The binder covers a patch of helix, strand and loop on the double-stranded RNA-binding (DRBM) domain of ribonuclease 3 from Streptococcus agalactiae serotype V, where leucines and valines lie among polar side chains. It is a nanobody (VHH) of 117 residues. Nothing here has been measured in a lab: every structure is modelled, and every effect is judged from the prediction.

Target sequence: DYKTSLQELLQSHGDVKIDYQVTNESGPAHAKEFEVTVSVNQENLSQGIGRSKKAAEQDAAKNALATLQ

Starting binder: EVQLVESGGGLVQPGRSLTLSCAASGSTSILDITGWYRQAPGKQRELVAAILLDRIYYADSVKGRFTISRDNAKNSIYLQMNSLRPEDTALYYCARQPLPNPELEYWGQGTQVTVSS

Predicted starting complex, target first:
């Protein structure tokens, strides 16, 4: 689980606030695509996309881990 | 705005050890890439060691002799320099680079390390 992995990595280094926010929604109601931005202590780190908010959050976390590792 | 202050430099004999410290103040983040650079007279500044979270880099010339560490609670990084050689003589700078905006580089004024008999 990418969200859990990102949280574990960051929490081992200090007090952190990880936020996931939907920053775009597109497509028709039955085929929506979500863009989620993950930020750490109010600094935007990465974005992800998915067919659900949850999937987009996991993609954002995956991309964040790729940047940090 | 970030300010960096190095300390711990000095004149030491070959084979001895020094610990450099760099204290940061201002708007810092645990996501900053932080590290140590050095510049000897007439040479280009070179990266010595860097740290980002669990990732650590060392230049080949210092591997096994130097250790970088980071104390996020004190907002500080350190460079333990063992088995010092005359070729380690340089002005040592600490630097921070925010990850999303790598063009925002912050540098200290440097601390001199001189290794000589």
């Amino acid at each position: 689980d990418y969200k859990t992995s990102l949280q574990e990595l960051l929490q081992s280094h200090g007090d952190v606030k990880i936020d996931y926010q939907v920053t775009n929604e597109s497509g028709p109601a039955h085929a929506k695509e979500f863009e989620v931005t993950v930020s750490v202590n109010q600094e935007n780190l990465s974005q992800g996309i998915g067919r659900s908010k949850k999937a987009a959050e996991q993609d954002a976390a995956k991309n964040a881990l790729a940047t940090l590792q | 705005e970030v300010q960096l202050v190095e300390s711990g430099g000095g004149l030491v004999q070959p084979g001895r050890s020094l610990t450099l410290s760099c204290a940061a103040s201002g708007s810092t983040s645990i996501l900053d890439i932080t590290g140590w650079y050095r510049q000897a007279p007439g040479k280009q500044r070179e990266l010595v060691a860097a740290i980002l979270l669990d990732r650590i880099y060392y230049a080949d010339s210092v591997k096994g002799r130097f250790t970088i560490s980071r104390d996020n609670a004190k907002n500080s990084i350190y460079l333990q320099m063992n088995s010092l050689r005359p070729e380690d003589t340089a002005l040592y700078y600490c630097a921070r680079q925010p990850l999303p905006n790598p063009e925002l580089e912050y540098w200290g004024q440097g601390t001199q390390v001189t290794v000589s008999s």

In the starting design, Ile30 of CDR1 rests on the target's Val16, and Leu31 on its Val40, Leu45 and Leu68. From CDR2, Leu52 meets target Leu68, Leu53 lies against target Leu9, His13 and Leu68, Asp54 hydrogen-bonds to that histidine, and Arg55 leans on target Gln69. Framework residue Asn72 bonds to the backbone of target His13, and Leu99 of CDR3 sits against target Thr67. This design is the first lead.

Carrying Asp54→Ile + Arg55→Lys + Pro98→Asn, the binder is predicted to bind better than the starting design. Position 54 trades its hydrogen bond to target His13 for nonpolar contact with target Leu9, while Lys55 stays against target Gln69. In CDR3, Asn98 bonds to target Glu43, where proline had no steady contact and no donor to offer, and binder Ser29 gains a bond to the same glutamate. The gain cannot be assigned to any one mutation, and all three are carried forward.

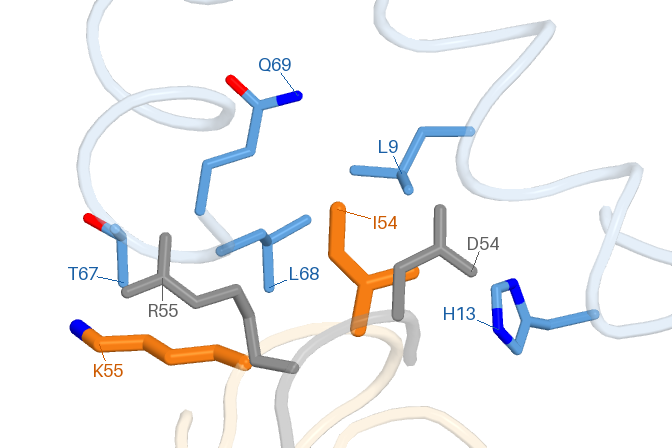
Arg55→Lys and Asp54→Ile are shown near target Leu9, His13 and Gln69, with old side chains in gray, new ones in orange and target residues in blue. Only one of the repeated predictions is pictured each time, with dashes for its possible hydrogen bonds; a bond that most other predictions lack is treated as absent in the text.

The Leu99→Val candidate is expected to bind the target less avidly than the current lead. Leucine lies against target Thr67, whereas valine, a carbon shorter, only grazes it. Binder Leu31 picks up contact with target Leu68, but that apparently does not make up for the lost reach in CDR3, and Leu99 stays.

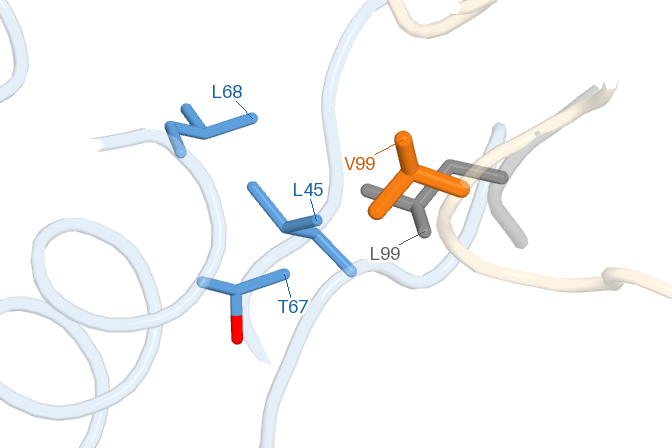
Leu99→Val is shown with target Leu45, Thr67 and Leu68.

According to the prediction, Ile30→Tyr + Leu52→Tyr + Leu53→Gln makes the binder far worse at holding the target. The original side chains cover target Val16, Leu68, Leu9 and His13, and the candidate cannot be placed on the target with confidence. Bulky rings and a polar amide may fit this largely nonpolar surface poorly, though their effects cannot be separated. The current lead stands.

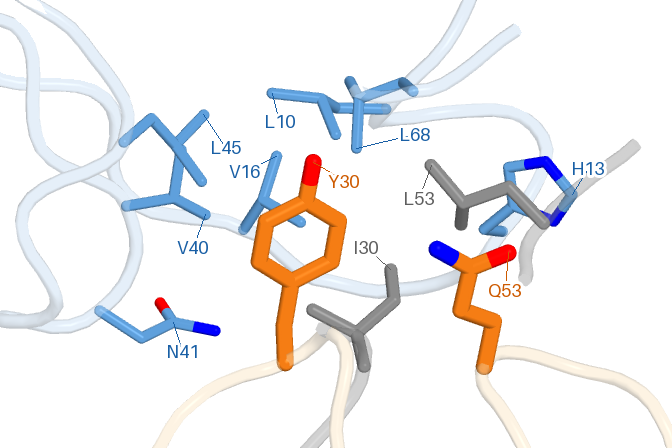
Ile30→Tyr and Leu53→Gln are shown among target Leu10, His13, Val16 and Leu68.

Leu99→Arg sharply lowers the binder's predicted affinity. The leucine that rests on target Thr67 gives way to a long, charged side chain, and no reliable binding arrangement emerges. Together with the valine result, this suggests that both the length and the nonpolar character of leucine matter here, and the arginine is dropped.

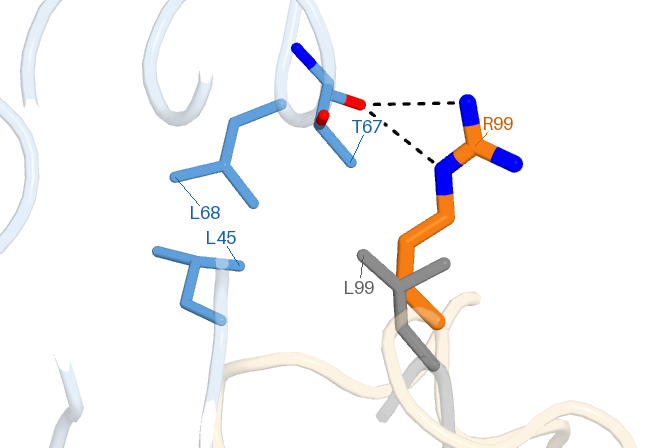
Leu99→Arg appears beside target Leu45, Thr67 and Leu68.

For Leu52→Phe, the prediction is a loss of affinity relative to the current lead. The ring still meets target Leu68, as leucine does, but binder Leu31 comes away from target Val40, and binder Leu53 and Ile54 both leave target Leu9. The larger side chain may keep its own contact by displacing its neighbours. Leu52 is retained.

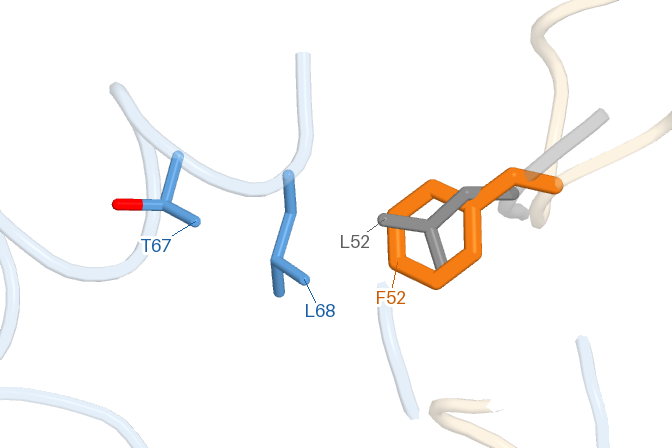
Leu52→Phe is drawn with target Thr67 and Leu68.

Carrying Ile54→Ser, the binder is modelled as binding better than the current lead. It gives up the isoleucine's contact with target Leu9 and regains a hydrogen bond to target His13, now through a small, neutral hydroxyl. Histidine can donate or accept such a bond, which seems to be worth more here than nonpolar contact. This candidate becomes the current lead.

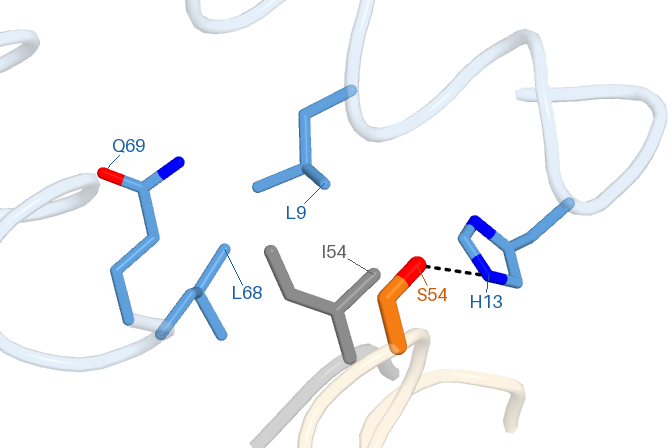
Ile54→Ser is shown with target Leu9, His13, Leu68 and Gln69.

The Lys55→Trp candidate is predicted to bind far less avidly than the current lead. In that lead, the lysine lies along target Gln69, the last residue of the chain shown, and hydrogen-bonds to its backbone. Tryptophan only brushes target Leu68 and Gln69. A rigid ring system probably cannot follow this edge of the domain as a flexible chain can, and lysine is kept.

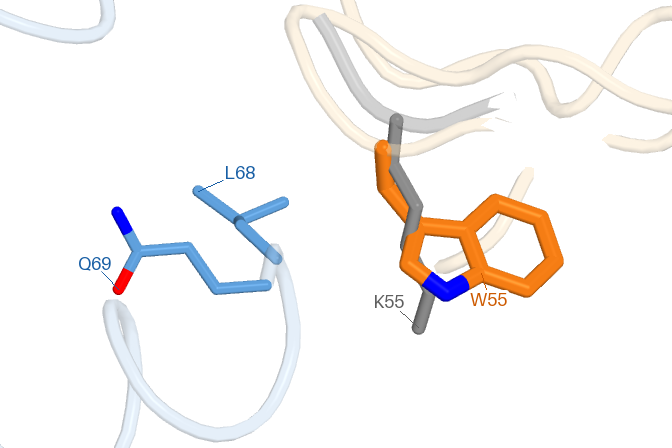
Lys55→Trp appears next to target Leu68 and Gln69.

According to the prediction, Ser54→Tyr leaves the binder much worse at holding the target. Tyrosine lies against target Leu9 and His13 and bonds to target Ser12, but the serine's hydrogen bond to the histidine is gone. Touching more of the target need not mean fitting it better, and the ring may be too large for this spot. The mutation is set aside.

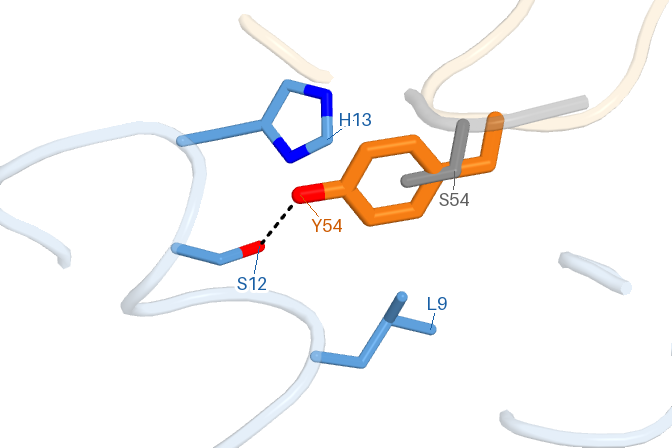
Ser54→Tyr is drawn with target Leu9, Ser12 and His13.

The effect of Leu31→Ile + Lys55→Val + Pro100→Ile is a steep fall in computed affinity. In the current lead, Leu31 covers target Val40 and Leu45, Lys55 holds target Gln69, and Pro100 in CDR3 just skims target Glu43 and Asn44. The candidate has no trustworthy placement, so its contacts cannot show which of the new β-branched side chains is responsible. None is adopted.

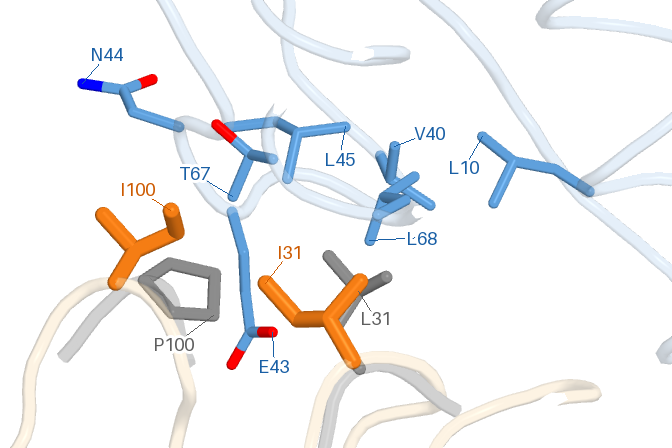
Leu31→Ile and Pro100→Ile are shown near target Val40, Glu43, Asn44 and Leu45.

For Ser29→Phe + Leu52→Tyr + Leu53→Ile, the prediction is a large loss of affinity. Phenylalanine lacks the hydroxyl with which Ser29 bonds to target Glu43. Tyrosine adds bulk where Leu52 now only grazes target Leu68, and isoleucine reshapes the side chain nestled among target Leu9, Leu10, His13 and Leu68. Any of these could contribute, but the modelled complex is too uncertain to tell, and the lead is unchanged.

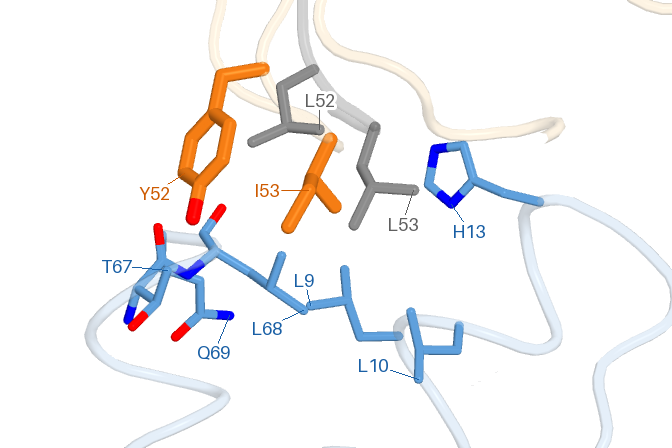
Leu53→Ile and Leu52→Tyr are laid onto the current lead's pose, near target Leu9, Leu10, His13 and Leu68.

Carrying Leu52→Trp + Leu53→Thr + Ser54→Arg, the binder is expected to bind far worse than the current lead. This stretch of CDR2 faces the target's helices, with Leu53 against their leucines and Ser54 bonded to target His13. The mutations shrink the middle residue and enlarge both flanks, and no dependable pose results. The loop plausibly no longer matches the surface, and the set is discarded.

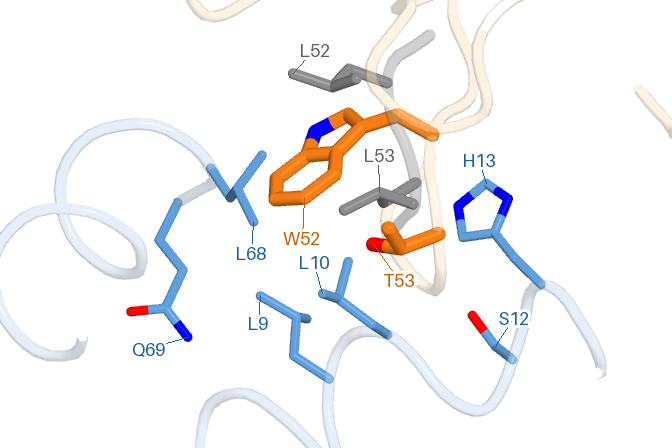
Leu53→Thr and Leu52→Trp are shown with target Leu9, Leu10, His13 and Leu68.

The Thr34→Met + Lys55→Arg + Leu99→Lys candidate is predicted to bind much less avidly than the current lead. Contacts at the mutated sites do not explain this: position 34 has no steady contact either way, arginine engages target Gln69 as lysine does, and Lys99 still meets target Thr67. Elsewhere, binder Leu52 settles onto target Leu68 and binder Pro100 onto target Leu45, while binder Leu31 loses target Val40 and Leu45. That shift may be the cost, and none of the mutations is kept.

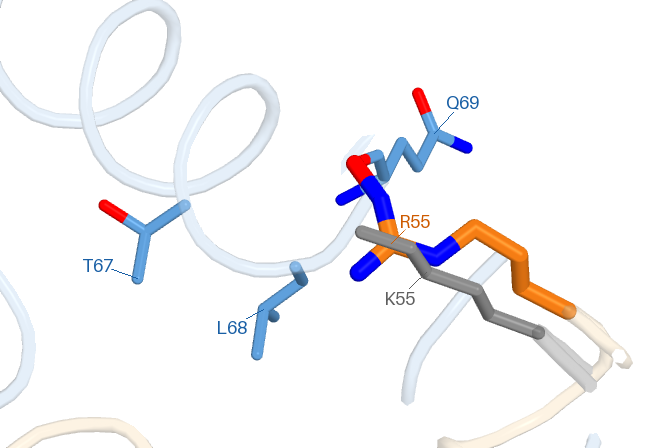
Lys55→Arg is drawn beside target Thr67, Leu68 and Gln69.

According to the prediction, Ser54→Asn makes the binder better at holding the target. Asparagine keeps the hydrogen bond to target His13, while binder Lys55 loses its bond to the backbone of target Gln69, so the contacts alone do not account for the gain. The amide reaches a little farther than a hydroxyl and may meet the histidine with better geometry. Asn54 joins the current lead.

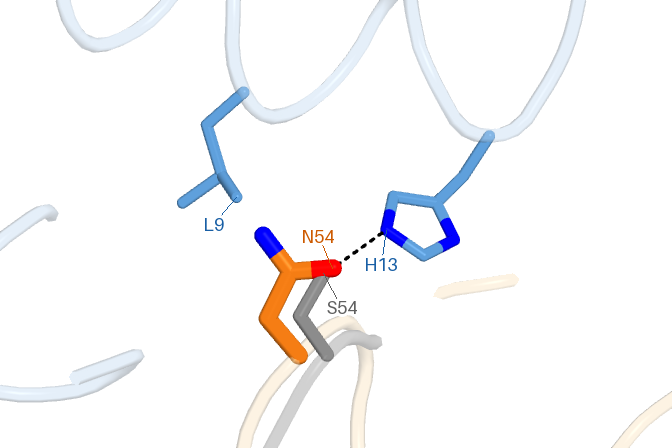
Ser54→Asn is shown with target Leu9 and His13.

Ser29→Tyr greatly reduces this binder's modelled affinity. The serine in CDR1 hydrogen-bonds to target Glu43, and with tyrosine there the binder finds no convincing position on the target. Tyrosine also has a hydroxyl, but holds it at the far end of a ring, probably too far out to make the same bond. Ser29 remains.

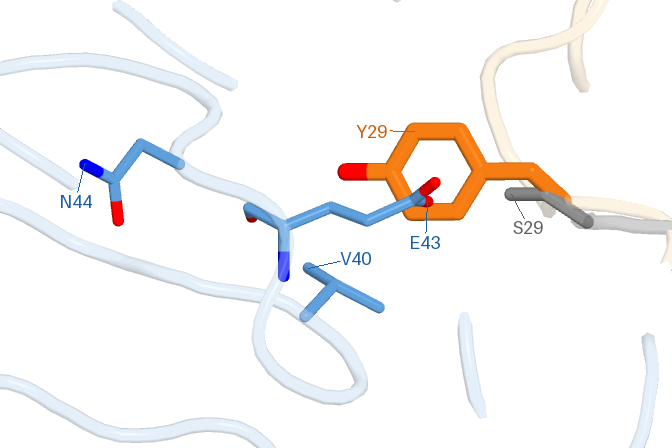
Ser29→Tyr is laid onto the current lead's pose, beside target Val40, Glu43 and Asn44.

For Asn98→Arg, the computed result is a large drop in affinity. Arginine might seem a natural partner for target Glu43, yet it hardly contacts the glutamate to which asparagine bonds. Binder Ser29 loses its own bond to that residue and binder Leu99 leaves target Thr67, although binder Leu31 and Leu52 gain contact with target Leu68. Fit appears to matter more than opposite charge here, and Asn98 stays.

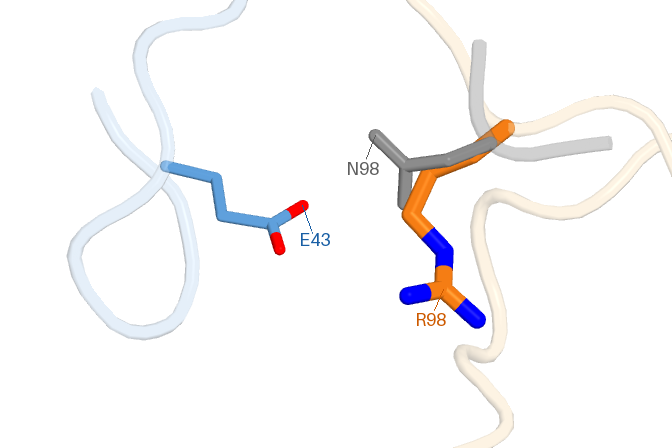
Asn98→Arg is drawn with target Glu43.

Carrying Asn54→Leu, the binder is predicted to bind far worse than the current lead. Leucine is close to asparagine in size, but its side chain cannot hydrogen-bond to target His13, and it rests on target Leu9 as isoleucine did. Binder Leu52 also gains contact with target Leu68. The comparison points to the polar amide as the useful feature, and the leucine is not taken up.

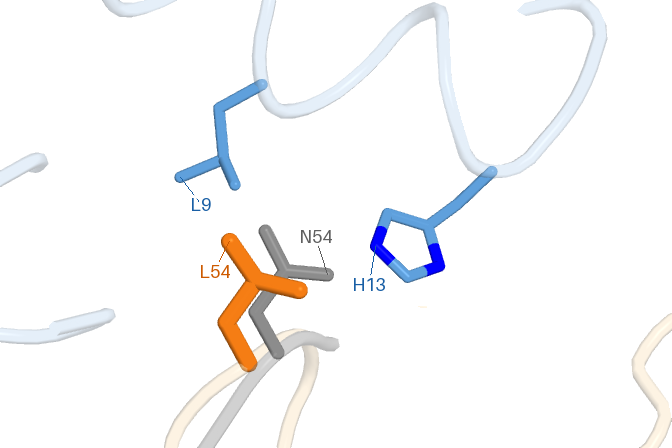
Asn54→Leu appears with target Leu9 and His13.

The best design overall carries Asp54→Asn + Arg55→Lys + Pro98→Asn relative to the start. It is predicted to bind far better than the starting design, with moderate confidence in its modelled interface.

Final binder: EVQLVESGGGLVQPGRSLTLSCAASGSTSILDITGWYRQAPGKQRELVAAILLNKIYYADSVKGRFTISRDNAKNSIYLQMNSLRPEDTALYYCARQNLPNPELEYWGQGTQVTVSS

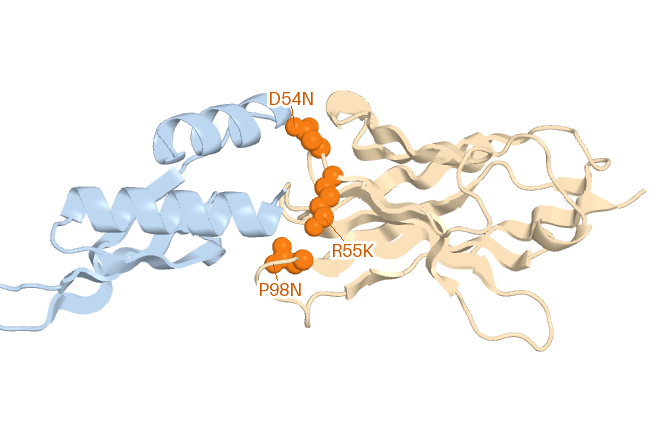
The whole final complex is shown with the target in pale blue, the binder in pale orange and the side chains that differ from the start as orange spheres.

Against this target, the predictions favor an aliphatic core bordered by compact, neutral hydrogen-bonding residues. The core consists of binder Leu53 on target Leu9, Leu10, His13 and Leu68, binder Leu31 on target Val40 and Leu45, and binder Ile30 on target Val16. These positions are mutated only in combinations, so their individual needs are inferred largely from their contacts. Single mutations support leucine over valine or arginine at binder position 99, against target Thr67, and leucine over phenylalanine at binder position 52.

Around that core, the predictions favor a small polar side chain at binder position 54 for target His13, with asparagine ahead of serine. They also favor short donors, Ser29 and Asn98, for target Glu43, and a flexible chain such as Lys55 along target Gln69. The changes to avoid are those that trade the bond to the histidine for nonpolar contact, put arginine at binder position 98 or 99, or add a bulky ring: every candidate that introduces an aromatic side chain is predicted to bind worse.